# Editing a nanobody against 5-carboxymethyl-2-hydroxymuconate isomerase

The target was 5-carboxymethyl-2-hydroxymuconate isomerase from a Paracoccaceae bacterium.

Target sequence: MAHLSIEYSENLGRQVDMAAFCEVARQAMAGSGTFPLAGIRVRAYCADHVAIGDGGDDLAFADLILRMGKGRDEATRLQVVEAVYAALENWVRPQITMPFALSLELVEINYPFAEKRLNTIRPALLARGAENV

Starting nanobody, numbered sequentially along its chain: QVQLQESGGGLVQAGGSLRVSCAASGRRANRYTLAWFRQAPGKEREFLAAMNIAGIPKYGDSVRGRFTISRDYAKNSVDLQLDGLRPEDTAVYYCAAGSMYATRFGAEEFEYWGQGTQVTVSS

The predicted pose of the binder on its target:
Amino acid sequence: MAHLSIEYSENLGRQVDMAAFCEVARQAMAGSGTFPLAGIRVRAYCADHVAIGDGGDDLAFADLILRMGKGRDEATRLQVVEAVYAALENWVRPQITMPFALSLELVEINYPFAEKRLNTIRPALLARGAENV
Amino acid sequence: QVQLQESGGGLVQAGGSLRVSCAASGRRANRYTLAWFRQAPGKEREFLAAMNIAGIPKYGDSVRGRFTISRDYAKNSVDLQLDGLRPEDTAVYYCAAGSMYATRFGAEEFEYWGQGTQVTVSS
């Protein structure tokens, strides 16, 4: 499993296409070589209410949590964090006109307290001829 | 919705190098996969390289190791560095733009095309 959860301030969504933001993240995760394609799931949630910094309404953020399976060493986990973060930073920075914070944290899924046996995505991708499923 | 302008073509000796550039302009130009193709007379357009919106490159088999694609998000440009050029690399080089969701790189996947820039490699 490789889940990216994105929480963002509404004012970011007024300047940035958040569907494209999700796709940049998906492509960066896919391109890292670390994740089977069938396990990549990206989603974004707009925060209805925020309070940021000094309380100004011109401050924006996107806060990212990447949840991945155990078994990768520290060097691999750091490389994934940098790959995803750099892709998003490079794509988003020219579009932002407000003070903005982008943060990403990688968390390992706490096995054995996780279950995923219902999955029809993997067989569907195999049927399409996808690689690294 | 996006306009593509190639530049940097020209005449070069075999074994030489050349850099071709593509400026992408227009509304939402940063939301496209950008690619380079080439077409020699009487042949179909050949995929050379693409750069997705996350900055991940993909290369065609015939040019792997010789050509390098790069993307500048601030300028909305994509460059192709052509190294180890051979006379058979002589062609018109085209920039193309396609959906950020595309997973294949055949010419039919690309909606917007530049006018092309001529690259001629002499022996």

Every structure and outcome here was predicted by computer, and none was tested in the laboratory.

## 1. N30I/Y101A

N30I/Y101A underperformed the starting design in silico. In the binder's CDR1 loop, N30 had made a backbone hydrogen bond to target W91, while Y101 in CDR3 had rested against target E23. The mutant could not be placed reliably on the target, and the two edits' effects could not be separated.

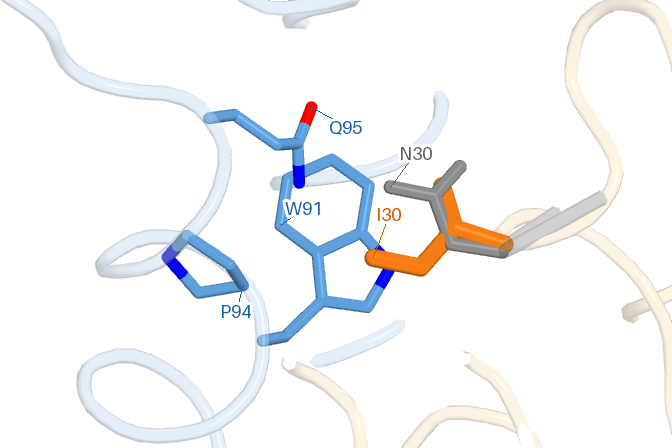
N30I beside target W91, P94 and Q95, with the old side chain gray, the new one orange and target residues blue. The close-ups each come from a single predicted structure, whose polar contacts are dashed; some don't hold up in repeat predictions, and the text doesn't count them.

## 2. A54P

A54P made a far poorer predicted binder than the start. This CDR2 alanine had nestled against V24, Q27 and A28 on a target helix. No dependable complex emerged with proline, whose ring may have crowded the helix or distorted the loop.

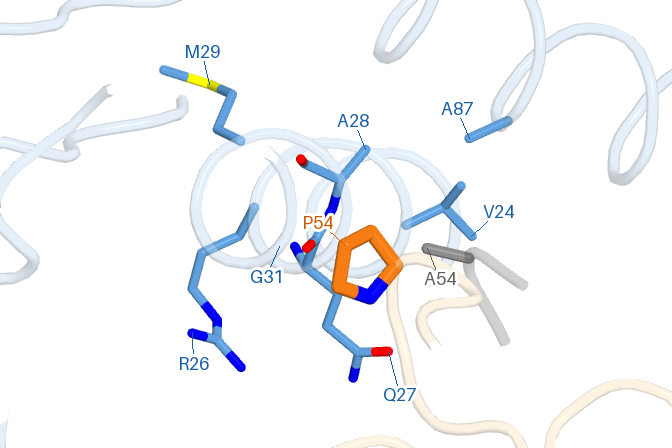
A54P overlaid on the earlier pose, near target V24, Q27 and A28.

## 3. M100L

M100L also underperformed the start by a wide margin in silico. M100 in CDR3 had lain against target A20 and E23, with a backbone hydrogen bond to Q27. Leucine left the binding mode uncertain, suggesting that methionine's slender, flexible shape mattered beyond its hydrophobicity.

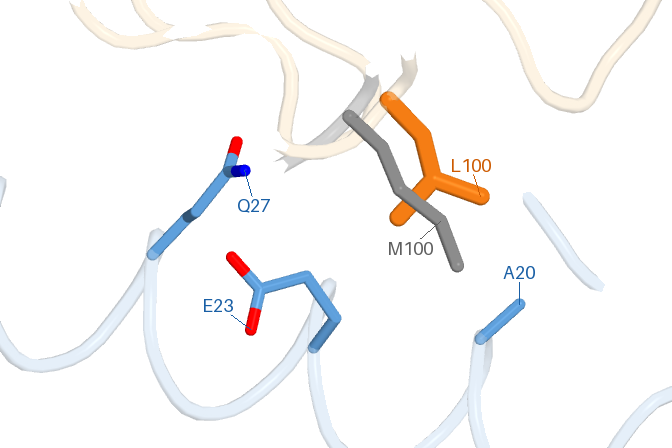
M100L with target A20, E23 and Q27.

## 4. I53L

I53L outperformed the start in silico and became the best design so far. In CDR2, isoleucine had touched target E23 and V24, whereas leucine contacted V24 and W91. Binder L53 and A54 both gained backbone hydrogen bonds to target Q27. Moving the side-chain branch away from the backbone probably let the loop settle more snugly.

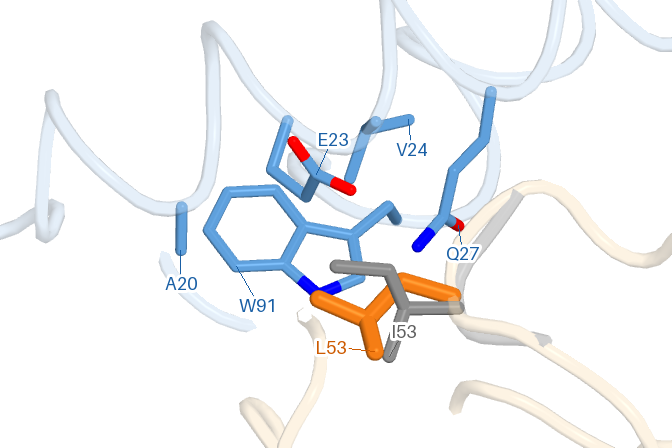
I53L among target E23, V24, Q27 and W91.

## 5. A54L/I56F

Adding A54L/I56F gave a much poorer predicted binder than I53L alone. Binder A54 had fitted against target V24, Q27 and A28, and its CDR2 neighbour I56 against G31. Enlarging both left no trustworthy pose, perhaps because one or both overfilled the available space.

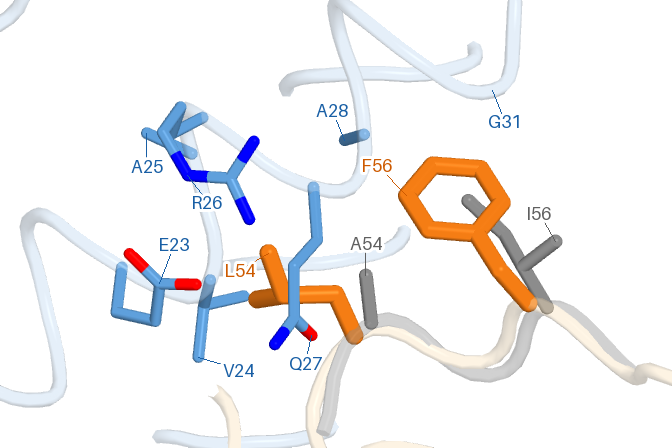
A54L/I56F overlaid on the earlier pose, near target V24, Q27, A28 and G31.

## 6. I56F/E109D

I56F/E109D outperformed the I53L design in silico, and both edits were carried forward. Where isoleucine had met only target G31, phenylalanine also covered Q27 and A28. Binder M100 picked up target A19, although binder N52 lost its hydrogen bond to Q27.

A flat ring plausibly suits the shallow surface left by alanine and glycine. CDR3 position 109 made no consistent target contact before or after, so I56F seemed the likelier contributor, but neither edit was tested alone.

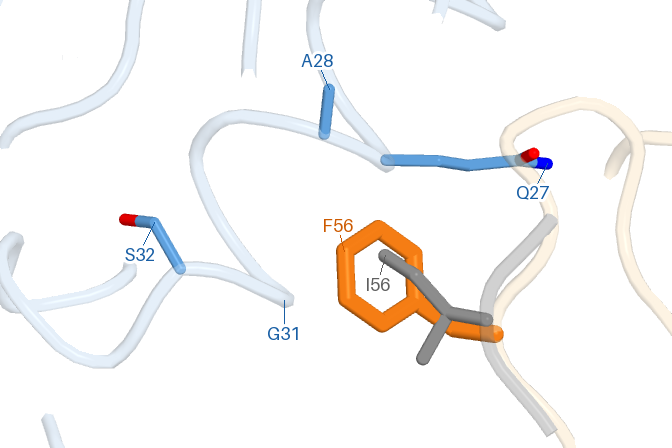
I56F with target Q27, A28, G31 and S32.

## 7. L53P/F56T

L53P/F56T was a far poorer predicted binder than the best design so far. It removed the leucine that met target V24 and W91 and the ring that covered Q27, A28 and G31. No reliable complex remained, which could reflect lost hydrophobic surface, proline's constraint on CDR2, or both.

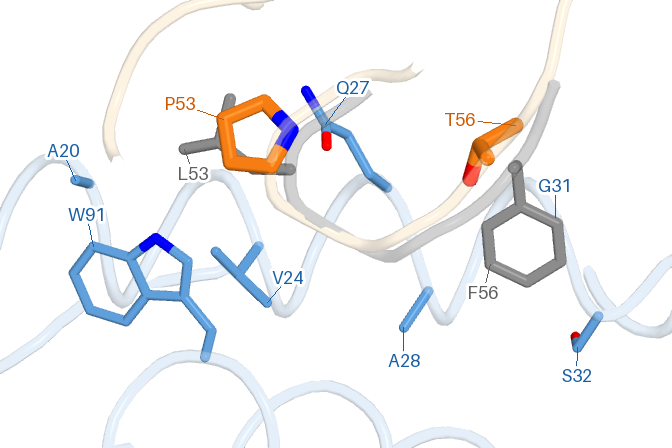
L53P/F56T overlaid on the earlier pose, near target V24, Q27, G31 and W91.

## 8. A54Y

With A54Y, the design underperformed heavily in silico. Alanine's methyl group had sat among target V24, Q27 and A28, with the backbone close enough to hydrogen-bond to Q27. The mutant's placement was uncertain, probably because tyrosine was too large for so close an approach.

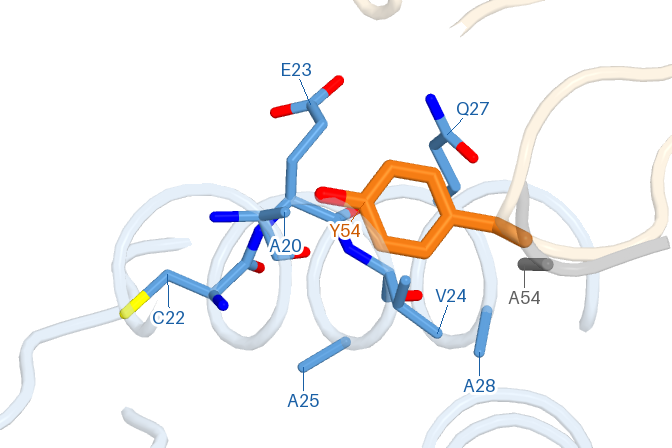
A54Y overlaid on the earlier pose, near target E23, V24, Q27 and A28.

## 9. Y101A

Y101A roughly matched the best design so far in silico and was not kept. Tyrosine had leaned on target E23, whereas alanine only grazed E23 and Q27, so the ring apparently added little. This pointed to N30I as the likelier liability in mutant 1, although the surrounding sequence had since changed.

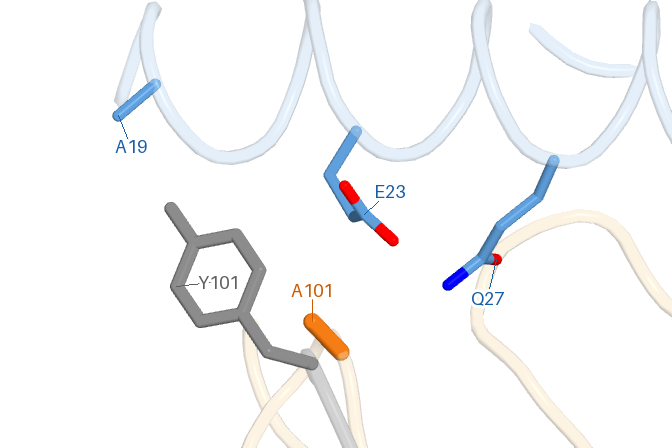
Y101A with target A19, E23 and Q27.

## 10. F56T/Y101I

F56T/Y101I produced a much poorer predicted binder. Isoleucine preserved the contact with target E23, but threonine merely brushed Q27 and G31. Binder L53 lost target W91 and binder M100 lost A19, while binder R31 gained packing against target D17. Since position 101 had tolerated alanine, losing the F56 ring was the more plausible cause, though it was not isolated.

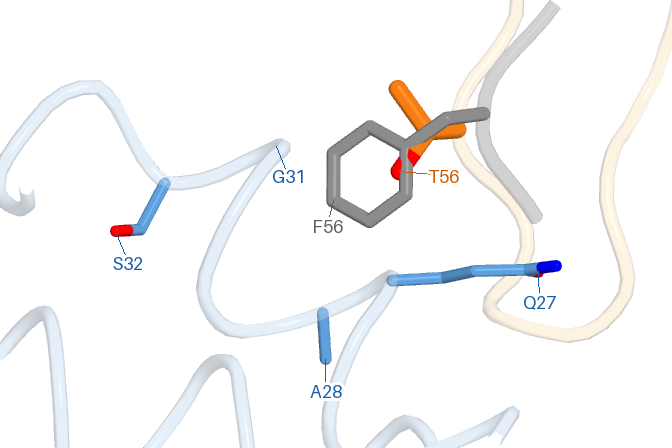
F56T with target Q27, A28, G31 and S32.

## 11. A54S

A54S underperformed the best design so far in silico. Serine retained alanine's contacts, but binder F56 no longer lay against target Q27 and A28. A new salt bridge from binder R28 to target D17 did not compensate. Even one added hydroxyl may have been enough to disturb this tight, largely nonpolar fit.

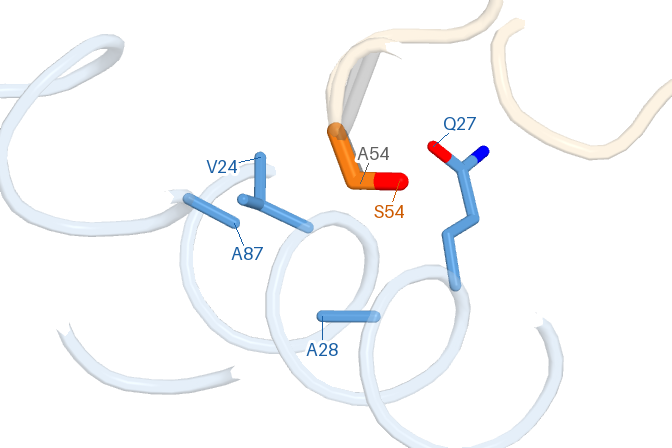
A54S among target V24, Q27, A28 and A87.

## 12. N52T

A poorer predicted binder came from N52T. In CDR2, threonine replaced asparagine's packing against target Q27 with a hydrogen bond to it. Elsewhere, binder N30 lost a hydrogen bond it had been making to target Q95. The branched side chain may have shifted the loops, but the contacts did not clearly explain the decline.

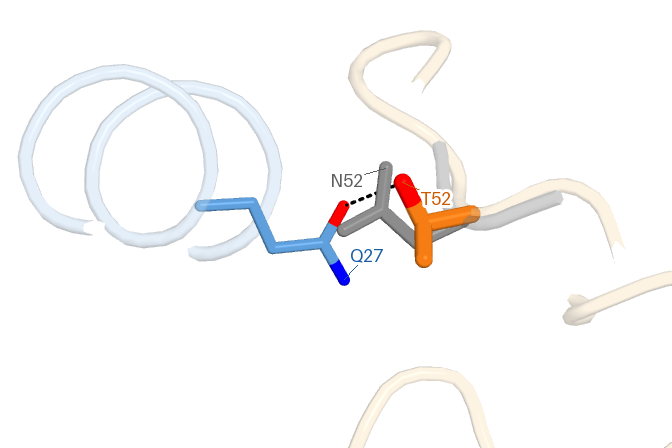
N52T beside target Q27.

## 13. M100W

In silico, M100W underperformed severely. Methionine had spanned target A19, A20 and E23, but tryptophan kept only E23 and lost the backbone hydrogen bond to Q27. Binder L53 also parted from target W91, and binder Y101 from E23. Like leucine earlier, the rigid ring probably could not follow the helix surface as methionine did.

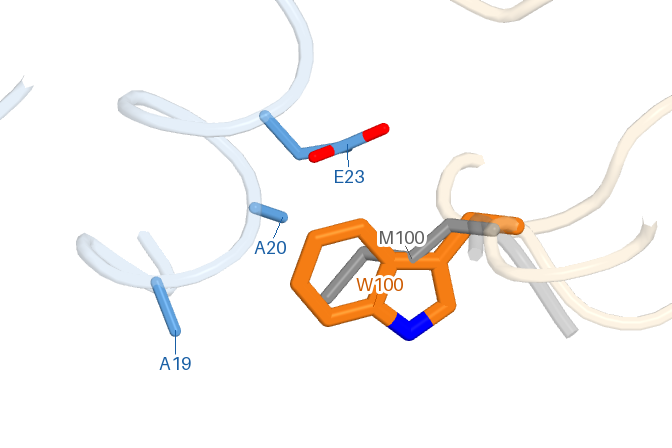
M100W with target A19, A20 and E23.

## 14. N30S/A54V

N30S/A54V yielded a far poorer predicted binder. Binder N30 had hydrogen-bonded to target W91 and Q95, and binder A54 had sat against V24, Q27 and A28. The mutant had no convincing pose. Crowding by valine would fit the other results at position 54, but the shorter serine at 30 could also have contributed.

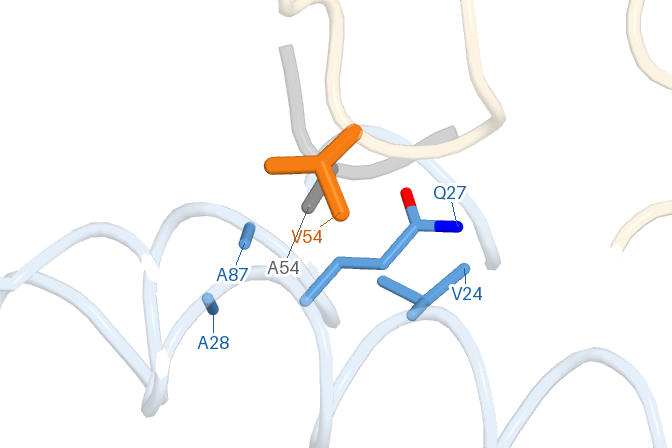
A54V among target V24, Q27, A28 and A87.

## 15. A54L

A54L on its own greatly underperformed the best design so far in silico. Alanine's close fit against target V24, Q27 and A28 gave way to an uncertain complex. Leucine at this position was thus sufficient for a large setback, probably through crowding, and likely explained mutant 5 as well.

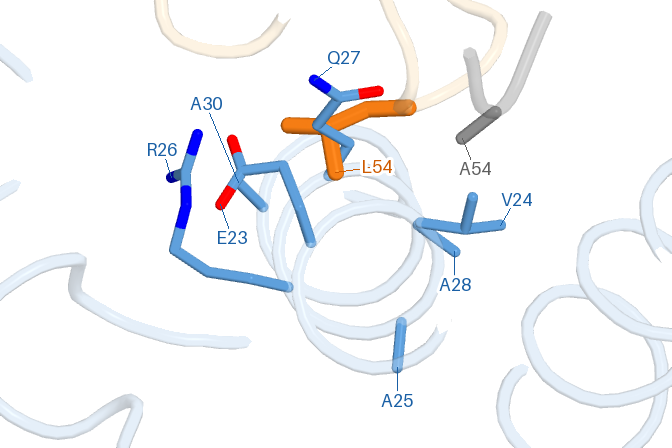
A54L overlaid on the earlier pose, near target V24, Q27 and A28.

## 16. Y101R

Y101R was a better predicted binder and became the best design so far. Arginine lay against target E23 as tyrosine had, and added a salt bridge to it. Its long chain and positive tip apparently suited the glutamate, offering a charge pairing that tyrosine, alanine and isoleucine could not.

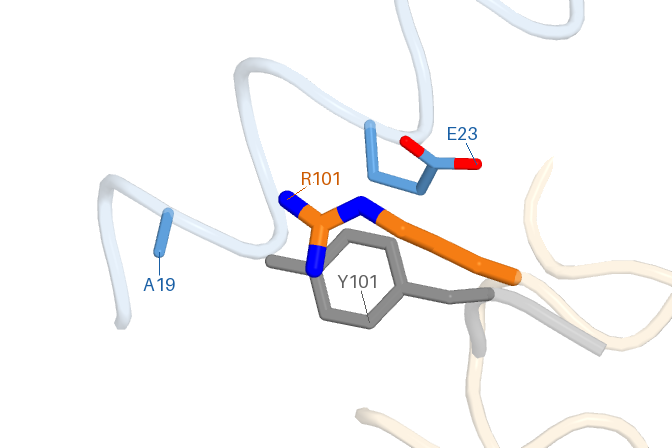
Y101R with target A19 and E23.

## 17. L53Y

L53Y sharply underperformed the Y101R design in silico. Leucine had bridged target V24 and W91 while making a backbone hydrogen bond to Q27. With tyrosine, the nanobody could not be positioned reliably, suggesting that this hydrophobic space did not accommodate a long ring with a polar tip.

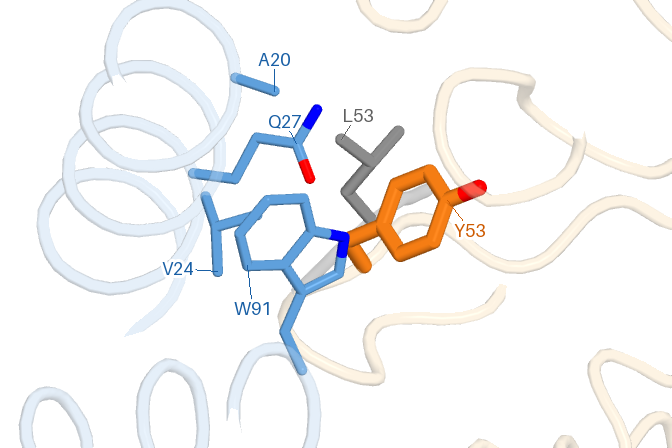
L53Y among target A20, V24, Q27 and W91.

## What the target wants from a binder

The overall best design was mutant 16, which carried I53L/I56F/Y101R/E109D. It far outperformed the start in silico, and its interface was predicted with confidence.

Final sequence: QVQLQESGGGLVQAGGSLRVSCAASGRRANRYTLAWFRQAPGKEREFLAAMNLAGFPKYGDSVRGRFTISRDYAKNSVDLQLDGLRPEDTAVYYCAAGSMRATRFGAEDFEYWGQGTQVTVSS

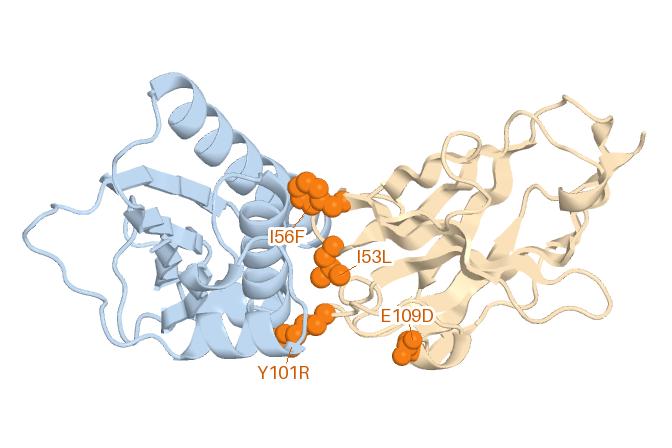
The final complex, with the target pale blue, the binder pale orange and side chains that differ from the start as orange spheres.

The predictions favored a CDR2 fitted closely to the target's helices. That meant leucine at binder position 53 against target V24 and W91, alanine at 54 against V24, Q27 and A28, and probably a broad aromatic side chain at 56 over A28 and G31. In CDR3, they favored flexible methionine at 100 along target A20 and E23, and positively charged arginine at 101 paired with E23. Target Q27 tied the loops together through backbone hydrogen bonds with binder positions 53, 54 and 100.

Around this core, the best design retained binder N30 against target W91 and Q95, R31 salt-bridged to target D17, N52 against target Q27, and framework Y73 against target N90 and W91. Any separate benefit from E109D remained unknown.

The predictions argued against enlarging binder A54, and against tyrosine at 53, threonine at 52, and leucine or tryptophan at 100. N30I, N30S, L53P and F56T were also suspect, though each appeared only in a double mutant. Overall, the modelled interface rewarded hydrophobic side chains of closely matching shape, with a positive charge facing target E23.